# Designing a minibinder for an integrase catalytic domain-containing protein

The target is an integrase catalytic domain-containing protein from the Patescibacteria group.

Target sequence, possibly a single domain: MALGYAKNNGKSLKKRRINQRPKIVEKRARIGDWEGDTIVGKEKMIHILTHTERKSGLLLADKLEKATAEITKQKTINRFNGVPKKKKQTITYDNGSTFASHRETEEKTGIIIYFANPYHSWERGTNENTNGLLRQFFPKKSSFATITQNEIEKAVRLINRRPRKRLNYLTPYEIFYAKDKCCTLE

Starting minibinder: MKFLDKVKFAGRTYDLYQTEKGKYKAKLEGEDEFPPELVAAAAAVLYLERNGKKDFSKEDIRKLFNN

Predicted complex (target, then binder):
């Protein structure tokens, strides 16, 4: 059974649930499995969209000037255009309406999208840690209205280059690009 | 600690300091508390860029963190 609950408006009909996700994703053993989420500040409509790679902890982040399904889809498609096909296998989101255009995102990117069970946010522990780091720059009570994508990129670069104890003090950037010769400031 | 400058990031202004051992610390303008290390690292990068540093080596970035 592949169908989760969805609004019957003709566009968000089938959702793959997290229990249908391949076991290799759960192991965090390969590069290419992502967790998606948003963080919000003072303005309800302005979010920062995050995608965190499950093995490395590599963070990608995009400003959502208005947190609609259409804008989220476009930012996701554009962001993952820069990611090699072998490094974009799956994304797991929570069950928020912001991700209602997921089928078009799958079609345009080739990524398979899964949804976590409602009210079970603990199933996605990686996002909690990484979003916490991003919150150091963009606190919950602060305004997101004037934040630029360039400022988000500066924060993301530091987060991705911060050594992590669980990675034997390598960085998410180093783990994500381990096969590549380019490893810093690129 | 020595005060270096004020640094703006994401609509907020921070007072940037440097310790005798060369570590950077930042606090929100007008407050006494120092935020976590990531904010201090960001403020330091912006300060150094404004003062001419264009390239950050792996070692430069590691020096900004406590690890």
């Amino acid at each position: 059974m592949a169908l989760g609950y969805a609004k019957n408006n003709g566009k968000s009909l089938k959702k793959r649930r997290i229990n249908q996700r391949p076991k290799i994703v759960e192991k965090r053993a390969r590069i290419g499995d992502w967790e998606g989420d948003t963080i919000v500040g003072k303005e309800k409509m302005i979010h920062i969209l995050t995608h965190t790679e499950r093995k490395s902890g590599l963070l990608l982040a995009d400003k959502l000037e208005k947190a609609t399904a259409e804008i989220t889809k476009q930012k996701t498609i554009n962001r993952f255009n820069g990611v090699p096909k072998k490094k974009k296998q799956t994304i797991t989101y929570d069950n928020g309406s912001t991700f209602a255009s997921h089928r078009e995102t799958e079609e345009k990117t080739g990524i398979i999208i899964y949804f976590a069970n409602p009210y079970h946010s603990w199933e996605r522990g990686t996002n909690e840690n990484t979003n916490g780091l991003l919150r150091q720059f963009f606190p919950k009570k602060s305004s997101f209205a004037t934040i630029t994508q360039n400022e988000i990129e500066k924060a993301v670069r530091l987060i991705n280059r911060r050594p992590r104890k669980r990675l034997n003090y390598l960085t998410p950037y180093e783990i994500f690009y381990a096969k590549d010769k380019c490893c810093t400031l690129e | 600690m020595k005060f270096l400058d004020k640094v703006k990031f994401a609509g907020r202004t921070y007072d940037l300091y440097q310790t005798e051992k060369g570590k950077y610390k930042a606090k929100l303008e007008g407050e006494d508390e120092f935020p976590p290390e990531l904010v201090a690292a960001a403020a330091a990068v912006l300060y150094l860029e404004r003062n001419g540093k264009k390239d950050f080596s792996k070692e430069d970035i590691r020096k900004l963190f406590n690890n």

All structures and binding outcomes described here come from computation, not measurement.

## Round 1

What happens when the starting design, our first template, receives E49K in helix 1 and K58I in helix 2?

The pair is strongly disfavored by the calculation and is dropped. In the template, binder Glu49 forms a salt bridge with target Lys154, and binder Lys58 forms one with target Glu174. Lysine at 49 would bring like charges together, while isoleucine at 58 has no charge to offer. The mutant cannot be placed reliably on the target, so these remain possible explanations, and neither mutation can be singled out.

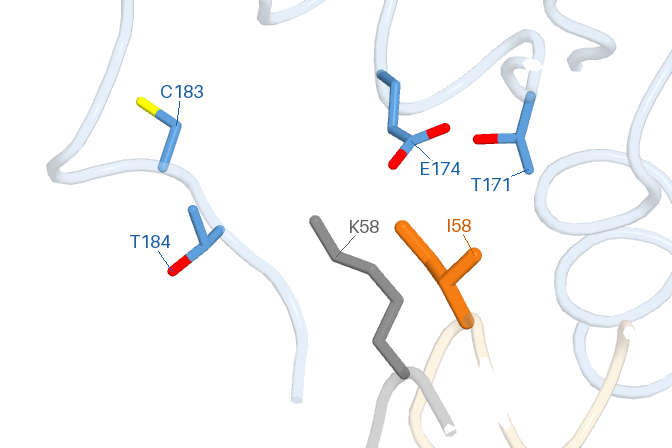
K58I near target Thr171 and Glu174, with the old side chain in gray, the new one in orange and target residues in blue. Only one of the repeated predictions is pictured each time, with dashes for its possible hydrogen bonds; the text counts only contacts that most of the models share.

## Round 2

How does the template respond to R12H in strand 2 together with R62K in helix 2?

It ranks worse, and both arginines stay. Binder Arg12 rests against target Pro139, whereas histidine only grazes Ser142. Binder Arg62 lies against target Pro163, hydrogen-bonds to the Tyr169 backbone and pairs with Glu174; lysine keeps the charge but merely brushes Pro163 and Glu174. Elsewhere, binder Ala41 gains contact with target Leu158, and binder Phe9 loses target Phe138. Which change causes the decline is unresolved.

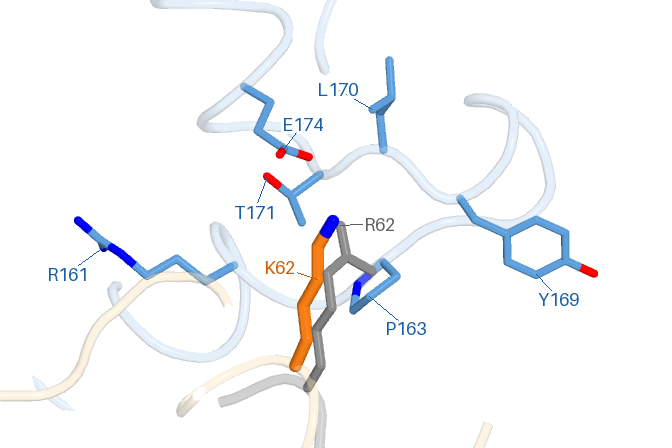
R62K with target Pro163, Tyr169 and Glu174.

## Round 3

What comes of placing K58H and R62Y in helix 2?

The ranking is essentially unchanged, as is the template. Binder His58 replaces the salt bridge to target Glu174 with a hydrogen bond and leans on Thr171. Binder Tyr62 gives up arginine's polar links but lies against target Pro163 and Thr171, while the backbone of binder Phe56 gains a hydrogen bond to target Arg157. The new contacts may offset the lost charge pairs.

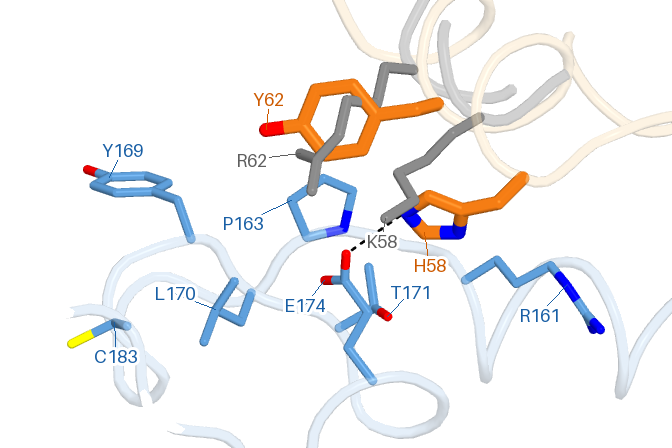
R62Y and K58H beside target Pro163, Thr171 and Glu174.

## Round 4

Does the prediction move with F56M, in the loop before helix 2, and L64I, within that helix?

The modelled interaction gets weaker, so neither is kept. Both positions are peripheral: binder Phe56 skims target Leu185 and its replacement skims Arg161, while isoleucine at 64 loses leucine's faint contact with target Leu158. Farther away, binder Leu38 parts from target Leu158 and Ile159, and binder Glu37 loses its salt bridge to target Arg162. The mutations may act indirectly, by altering how the binder's helices sit.

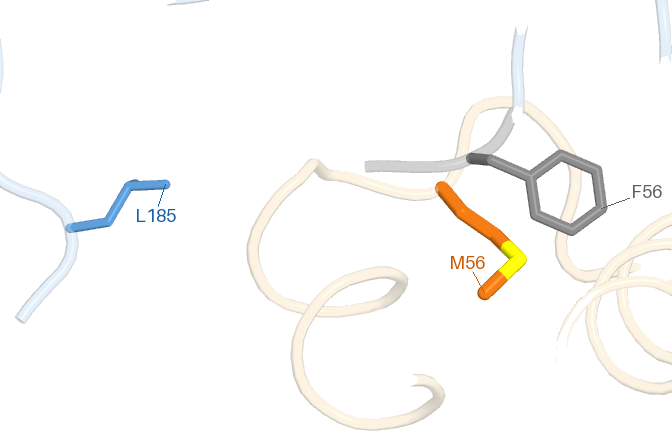
F56M near target Leu185.

## Round 5

What is the effect of A42L in helix 1?

This mutation is predicted to boost binding, and the mutant becomes the template. Binder Ala42 reaches only target Phe137, but leucine also reaches Lys154 and Leu158. Its larger hydrocarbon side chain probably fills space among these residues and buries more nonpolar surface. Binder Ile61 also settles against target Leu158, and the Phe56 backbone bonds to target Arg161. The gain comes even though binder Glu37 loses its salt bridge to target Arg162.

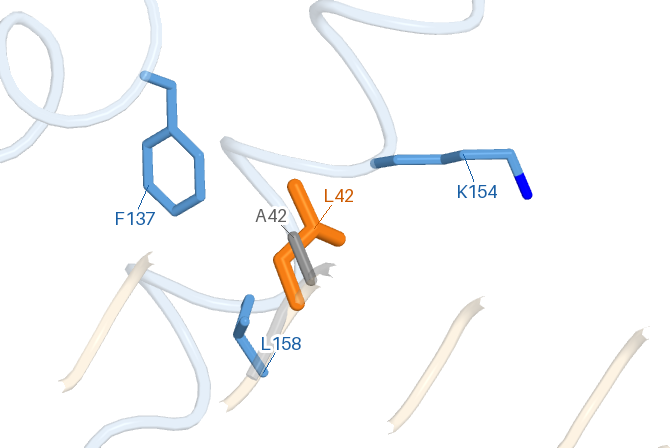
A42L among target Phe137, Lys154 and Leu158.

## Round 6

How does Y47H, farther along helix 1, compare with the new template?

The two rank about level, and Tyr47 is retained. Neither tyrosine nor histidine makes lasting contact with the target, which probably explains the tolerance. The hydrogen bond from the binder's Phe56 backbone to target Arg161 disappears at no evident cost.

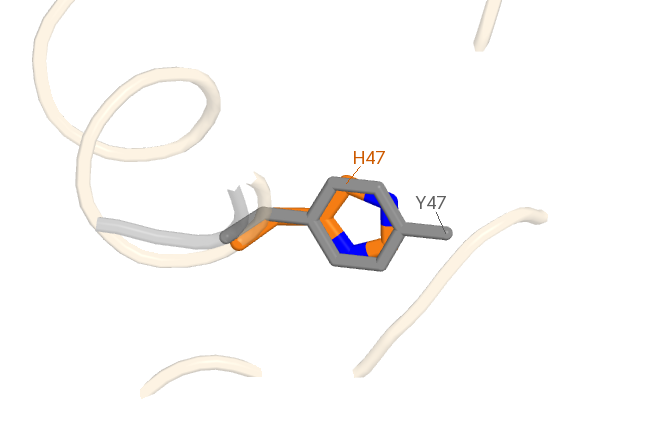
Y47H, with no target residue close enough to be drawn.

## Round 7

What follows from combining V45I in helix 1 with S57T in the loop before helix 2?

The calculation shows no real preference, so the template stands. Isoleucine at binder position 45 turns valine's glancing touch on target Leu158 into firmer packing, while Thr57, like serine, only brushes target Arg161. However, binder Ile61 loses target Leu158 and binder Leu38 loses target Ile159. Packing seems to be redistributed without a net gain.

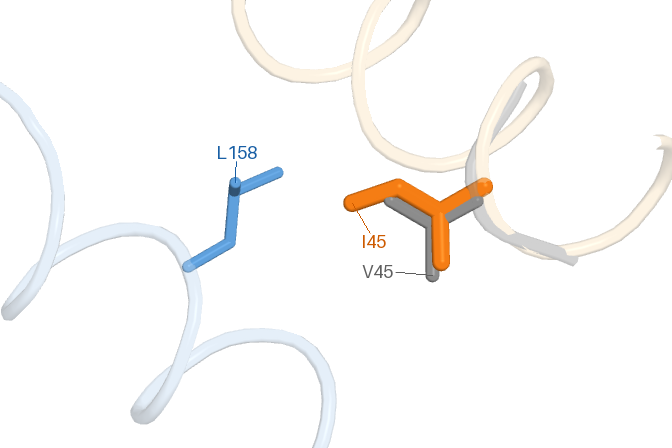
V45I beside target Leu158.

## Round 8

How do the aromatic mutations S57Y, in the loop, and I61W, in helix 2, fare?

Together they are inferior by the score and are discarded. Binder Tyr57 reaches target Arg157 and Arg161, but Trp61 keeps only Arg161, losing isoleucine's contact with Leu158. Also gone are the links from binder Leu38, Phe56 and Lys58 to target Ile159, Arg161 and Glu174, respectively. The added bulk may push the binder out of its close fit, though either ring could be responsible.

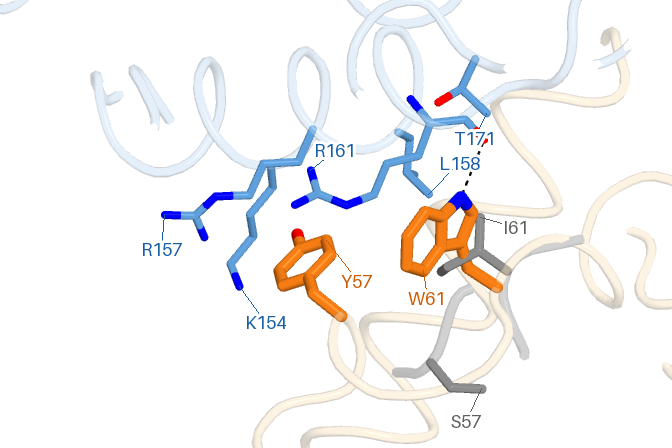
I61W and S57Y near target Arg157, Leu158 and Arg161.

## Round 9

What happens when S57T is paired with P35Q, in the loop before helix 1?

The pair is favored by the calculation, and both mutations join Leu42 in the template. Binder position 35 has no sustained target contact before or after, and Thr57 loses serine's light touch on target Arg161. Binder Val39 gains contact with target Phe137, while the Phe56 backbone bond to target Arg161 is lost.

These contacts do not readily explain the gain. Replacing a rigid proline might let helix 1 settle differently, but P35Q is never tested alone, and the neutral result with V45I does not rule out a contribution from S57T.

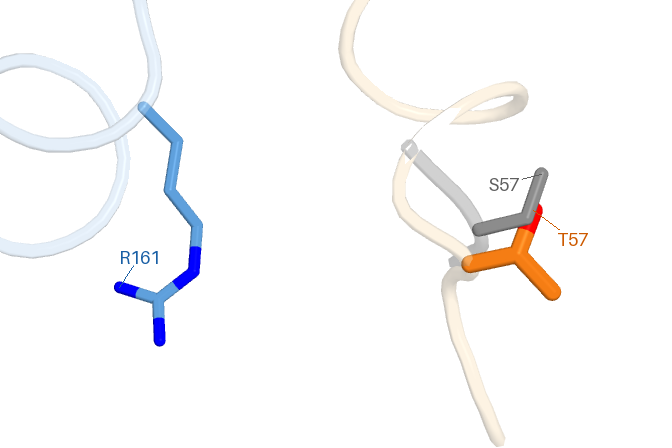
S57T near target Arg161.

## Round 10

What does the charge reversal R62E do in helix 2?

Predicted binding hardly changes, and the template keeps arginine. Binder Glu62 still lies against target Pro163, but loses the hydrogen bond to Tyr169 and the salt bridge to Glu174. Binder Leu38 leaves target Arg162, and the Phe56 backbone bond to target Arg161 returns. As in round 3, arginine's polar links appear dispensable. Packing against Pro163, shared by arginine, tyrosine and glutamate but faint with lysine, may matter more.

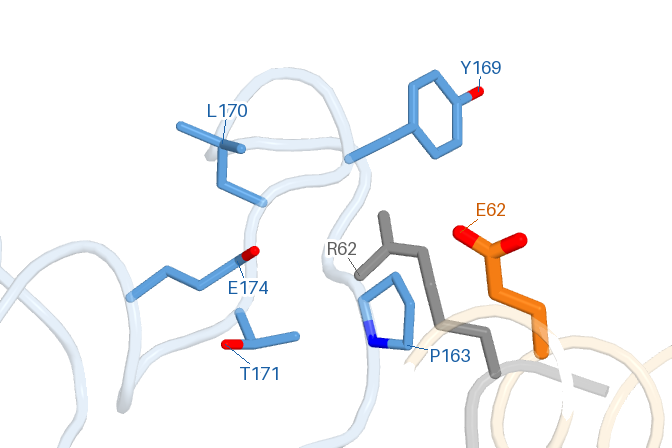
R62E with target Pro163, Tyr169 and Glu174.

## Round 11

Where does L42S in helix 1 leave the design?

It ranks worse, so leucine stays. Binder Ser42 retains target Phe137 but cannot reach Lys154 or Leu158, much like the original alanine. Serine also brings a hydroxyl into largely nonpolar surroundings. Together with round 5, this suggests that the site rewards a hydrophobic side chain long enough to span it.

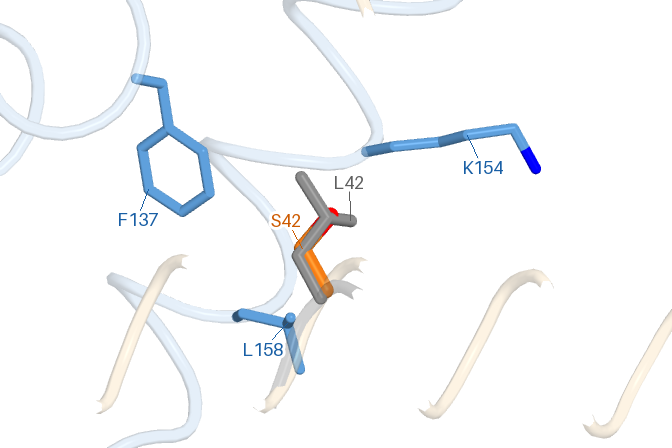
L42S among target Phe137, Lys154 and Leu158.

## Round 12

What results from F9D in strand 1 plus P36Y in the loop before helix 1?

The combination is predicted to diminish binding and is set aside. Binder Phe9 nestles against target Phe137, Phe138 and Glu151; aspartate loses that packing and puts a negative charge near Glu151. Binder Tyr36 contacts target Gln136 just as proline does. Lost ring packing and charge repulsion at position 9 are the likelier causes, although P36Y may contribute.

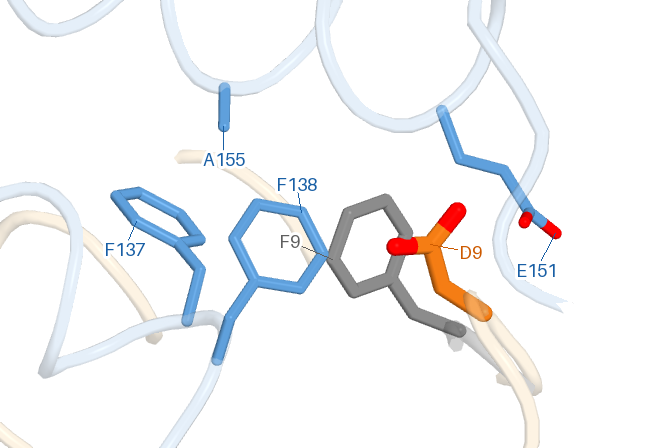
F9D near target Phe137, Phe138 and Glu151.

## Round 13

Does R12M in strand 2 make a difference?

The mutant scores about the same and is not adopted. In this template, binder Arg12 hydrogen-bonds to the backbone of target Phe137 and rests on Pro139. Methionine preserves the proline contact with its flexible nonpolar chain but cannot make the hydrogen bond. Neither that bond nor the positive charge seems necessary.

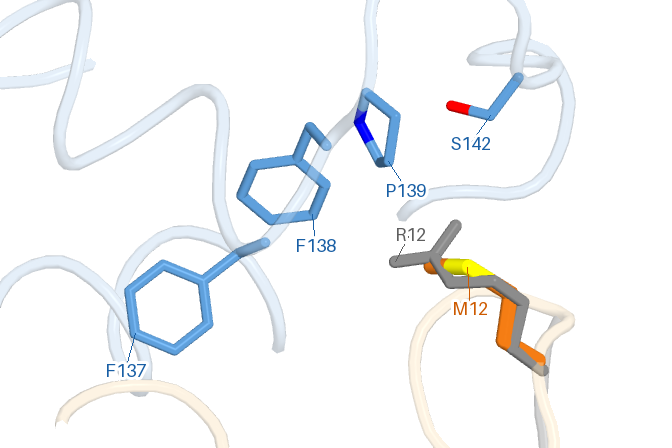
R12M beside target Phe137 and Pro139.

## Round 14

How does the design fare with the neighboring helix 1 mutations L38N and V39G?

The modelled interaction gets much weaker, and both are rejected. Binder Leu38 sits in a largely hydrophobic pocket formed by target Leu133, Phe137, Leu158, Ile159 and Arg162. Asparagine keeps only Phe137 of these, turning to hydrogen-bond with Gln136. Binder Val39 covers target Gln136 and Phe137, whereas glycine scarcely reaches Gln136 and may also destabilize the helix.

Elsewhere, binder Phe9 loses target Phe137, and Arg62 loses its polar links as Lys58 moves onto target Pro163 and Tyr169. New hydrogen bonds apparently cannot replace the buried nonpolar surface, though the two mutations' shares are unknown.

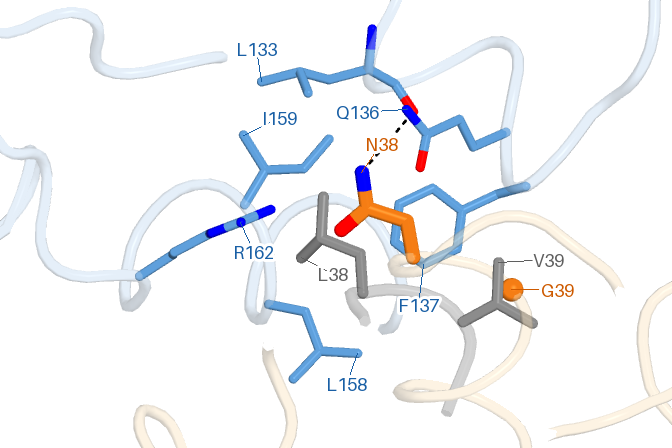
L38N and V39G with target Leu133, Gln136, Phe137, Leu158 and Ile159.

## Round 15

What does A41E in helix 1 bring?

The mutant is far inferior by the score, and alanine remains. Both side chains at binder position 41 only graze target Leu158. Binder Leu38 loses target Ile159 and Arg62 loses its bridge to target Glu174, while binder Glu49 gains one to target Arg157. These shifts do not explain so large a drop. Possibly a larger, charged residue is costly beside the hydrophobic patch or disturbs the binder's own packing.

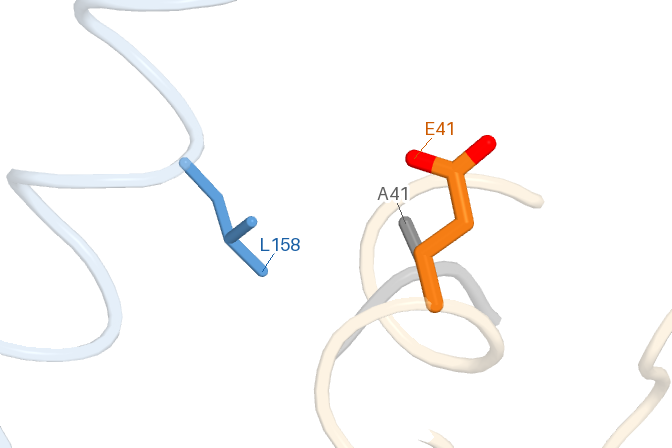
A41E near target Leu158.

## Round 16

How is R12P received in strand 2?

The calculation rates it on a par with the template, which is kept. Proline at binder position 12 makes no persistent target contact, giving up both Phe137 and Pro139. Binder Leu38 also loses target Arg162, while the Phe56 backbone bonds to target Arg161. With methionine tolerated too, position 12 appears to contribute little, which hints that R62K or the combination causes the decline in round 2.

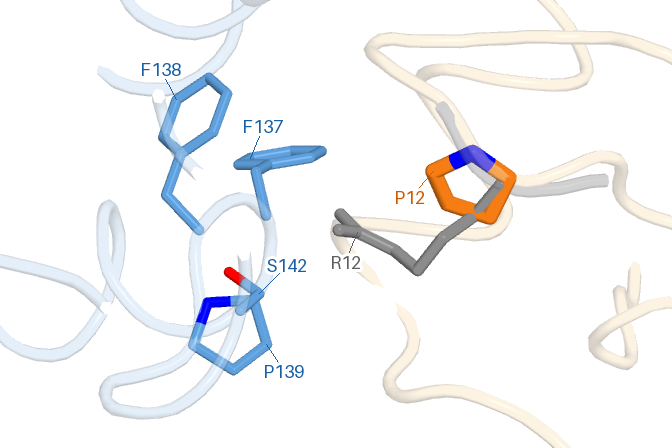
R12P near target Phe137 and Pro139.

## Round 17

What is the outcome of K58Y with F65W, both in helix 2?

The pair is disfavored by the calculation and is not carried forward. Binder Tyr58 trades the salt bridge with target Glu174 for packing against Thr171 and Glu174. Binder Trp65 extends phenylalanine's contact with target Arg162 to Leu158 and Pro163, so broader contact is no guarantee of a higher rank. Unlike histidine in round 3, tyrosine makes no hydrogen bond to Glu174. That could matter, as could tryptophan's bulk.

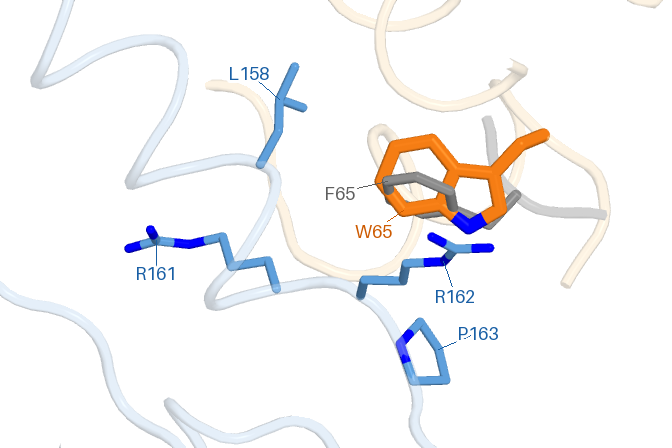
F65W with target Leu158, Arg162 and Pro163.

## Round 18

What does F9H do in strand 1?

The ranking holds about steady, and the template is unchanged. Binder His9 preserves phenylalanine's contacts with target Phe137, Phe138 and Glu151, and adds a hydrogen bond to the Glu151 backbone. Set beside the aspartate in round 12, this suggests that a flat ring without negative charge suits the site, even a fairly polar one.

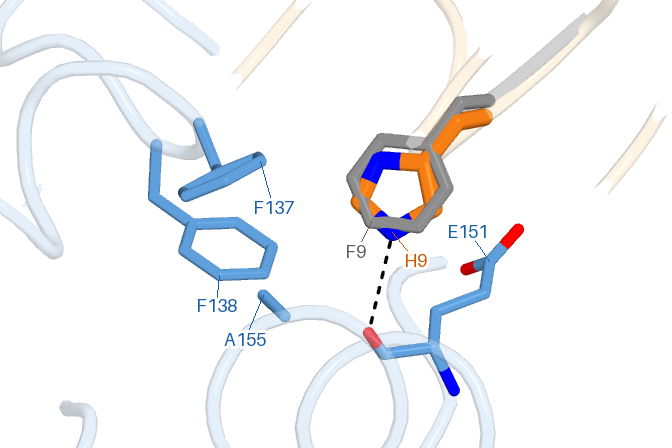
F9H against target Phe137, Phe138 and Glu151.

## What the predictions favor

The best design is the template from round 9, carrying P35Q, A42L and S57T. It ranks far better than the starting design, and its interface is modelled with confidence.

Final sequence: MKFLDKVKFAGRTYDLYQTEKGKYKAKLEGEDEFQPELVAALAAVLYLERNGKKDFTKEDIRKLFNN

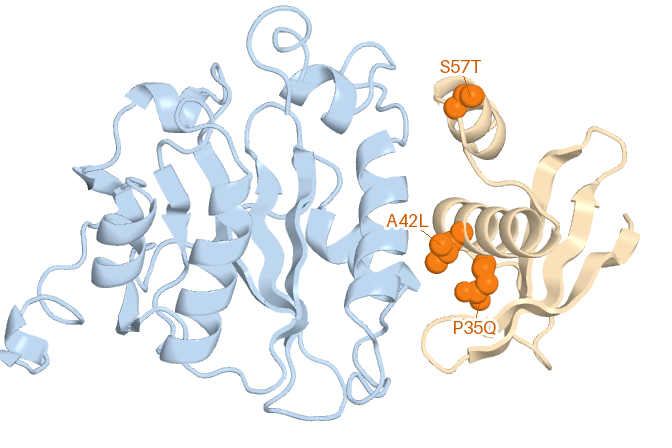
The final complex, with the target in pale blue, the binder in pale orange and side chains that differ from the start as orange spheres.

Above all, the predictions favor nonpolar coverage of the target patch around Phe137 and Leu158. Binder Leu38 and Leu42 appear to carry this interface, supported by Val39, Val45 and Ile61. The evidence is clearest at 42, where leucine outranks both alanine and serine. Alanine is preferred to glutamate at 41, and a ring, phenylalanine or histidine, suits position 9.

Around this center, the favored design pairs binder Glu49 with target Lys154 and binder Lys58 with target Glu174, although neither is tested alone. Binder position 62 accepts varied side chains that lie against target Pro163, and positions 12 and 47 tolerate the single mutations tried. Gln35 and Thr57 are favored together for reasons that remain unclear.

The calculations argue against small or polar residues at 38, 39 and 42, acidic residues at 9 and 41, and removing both native charges at 49 and 58. Large aromatics at 57 with 61, or 58 with 65, also rank worse. Apart from those at 41 and 42, these cautions rest on paired mutations.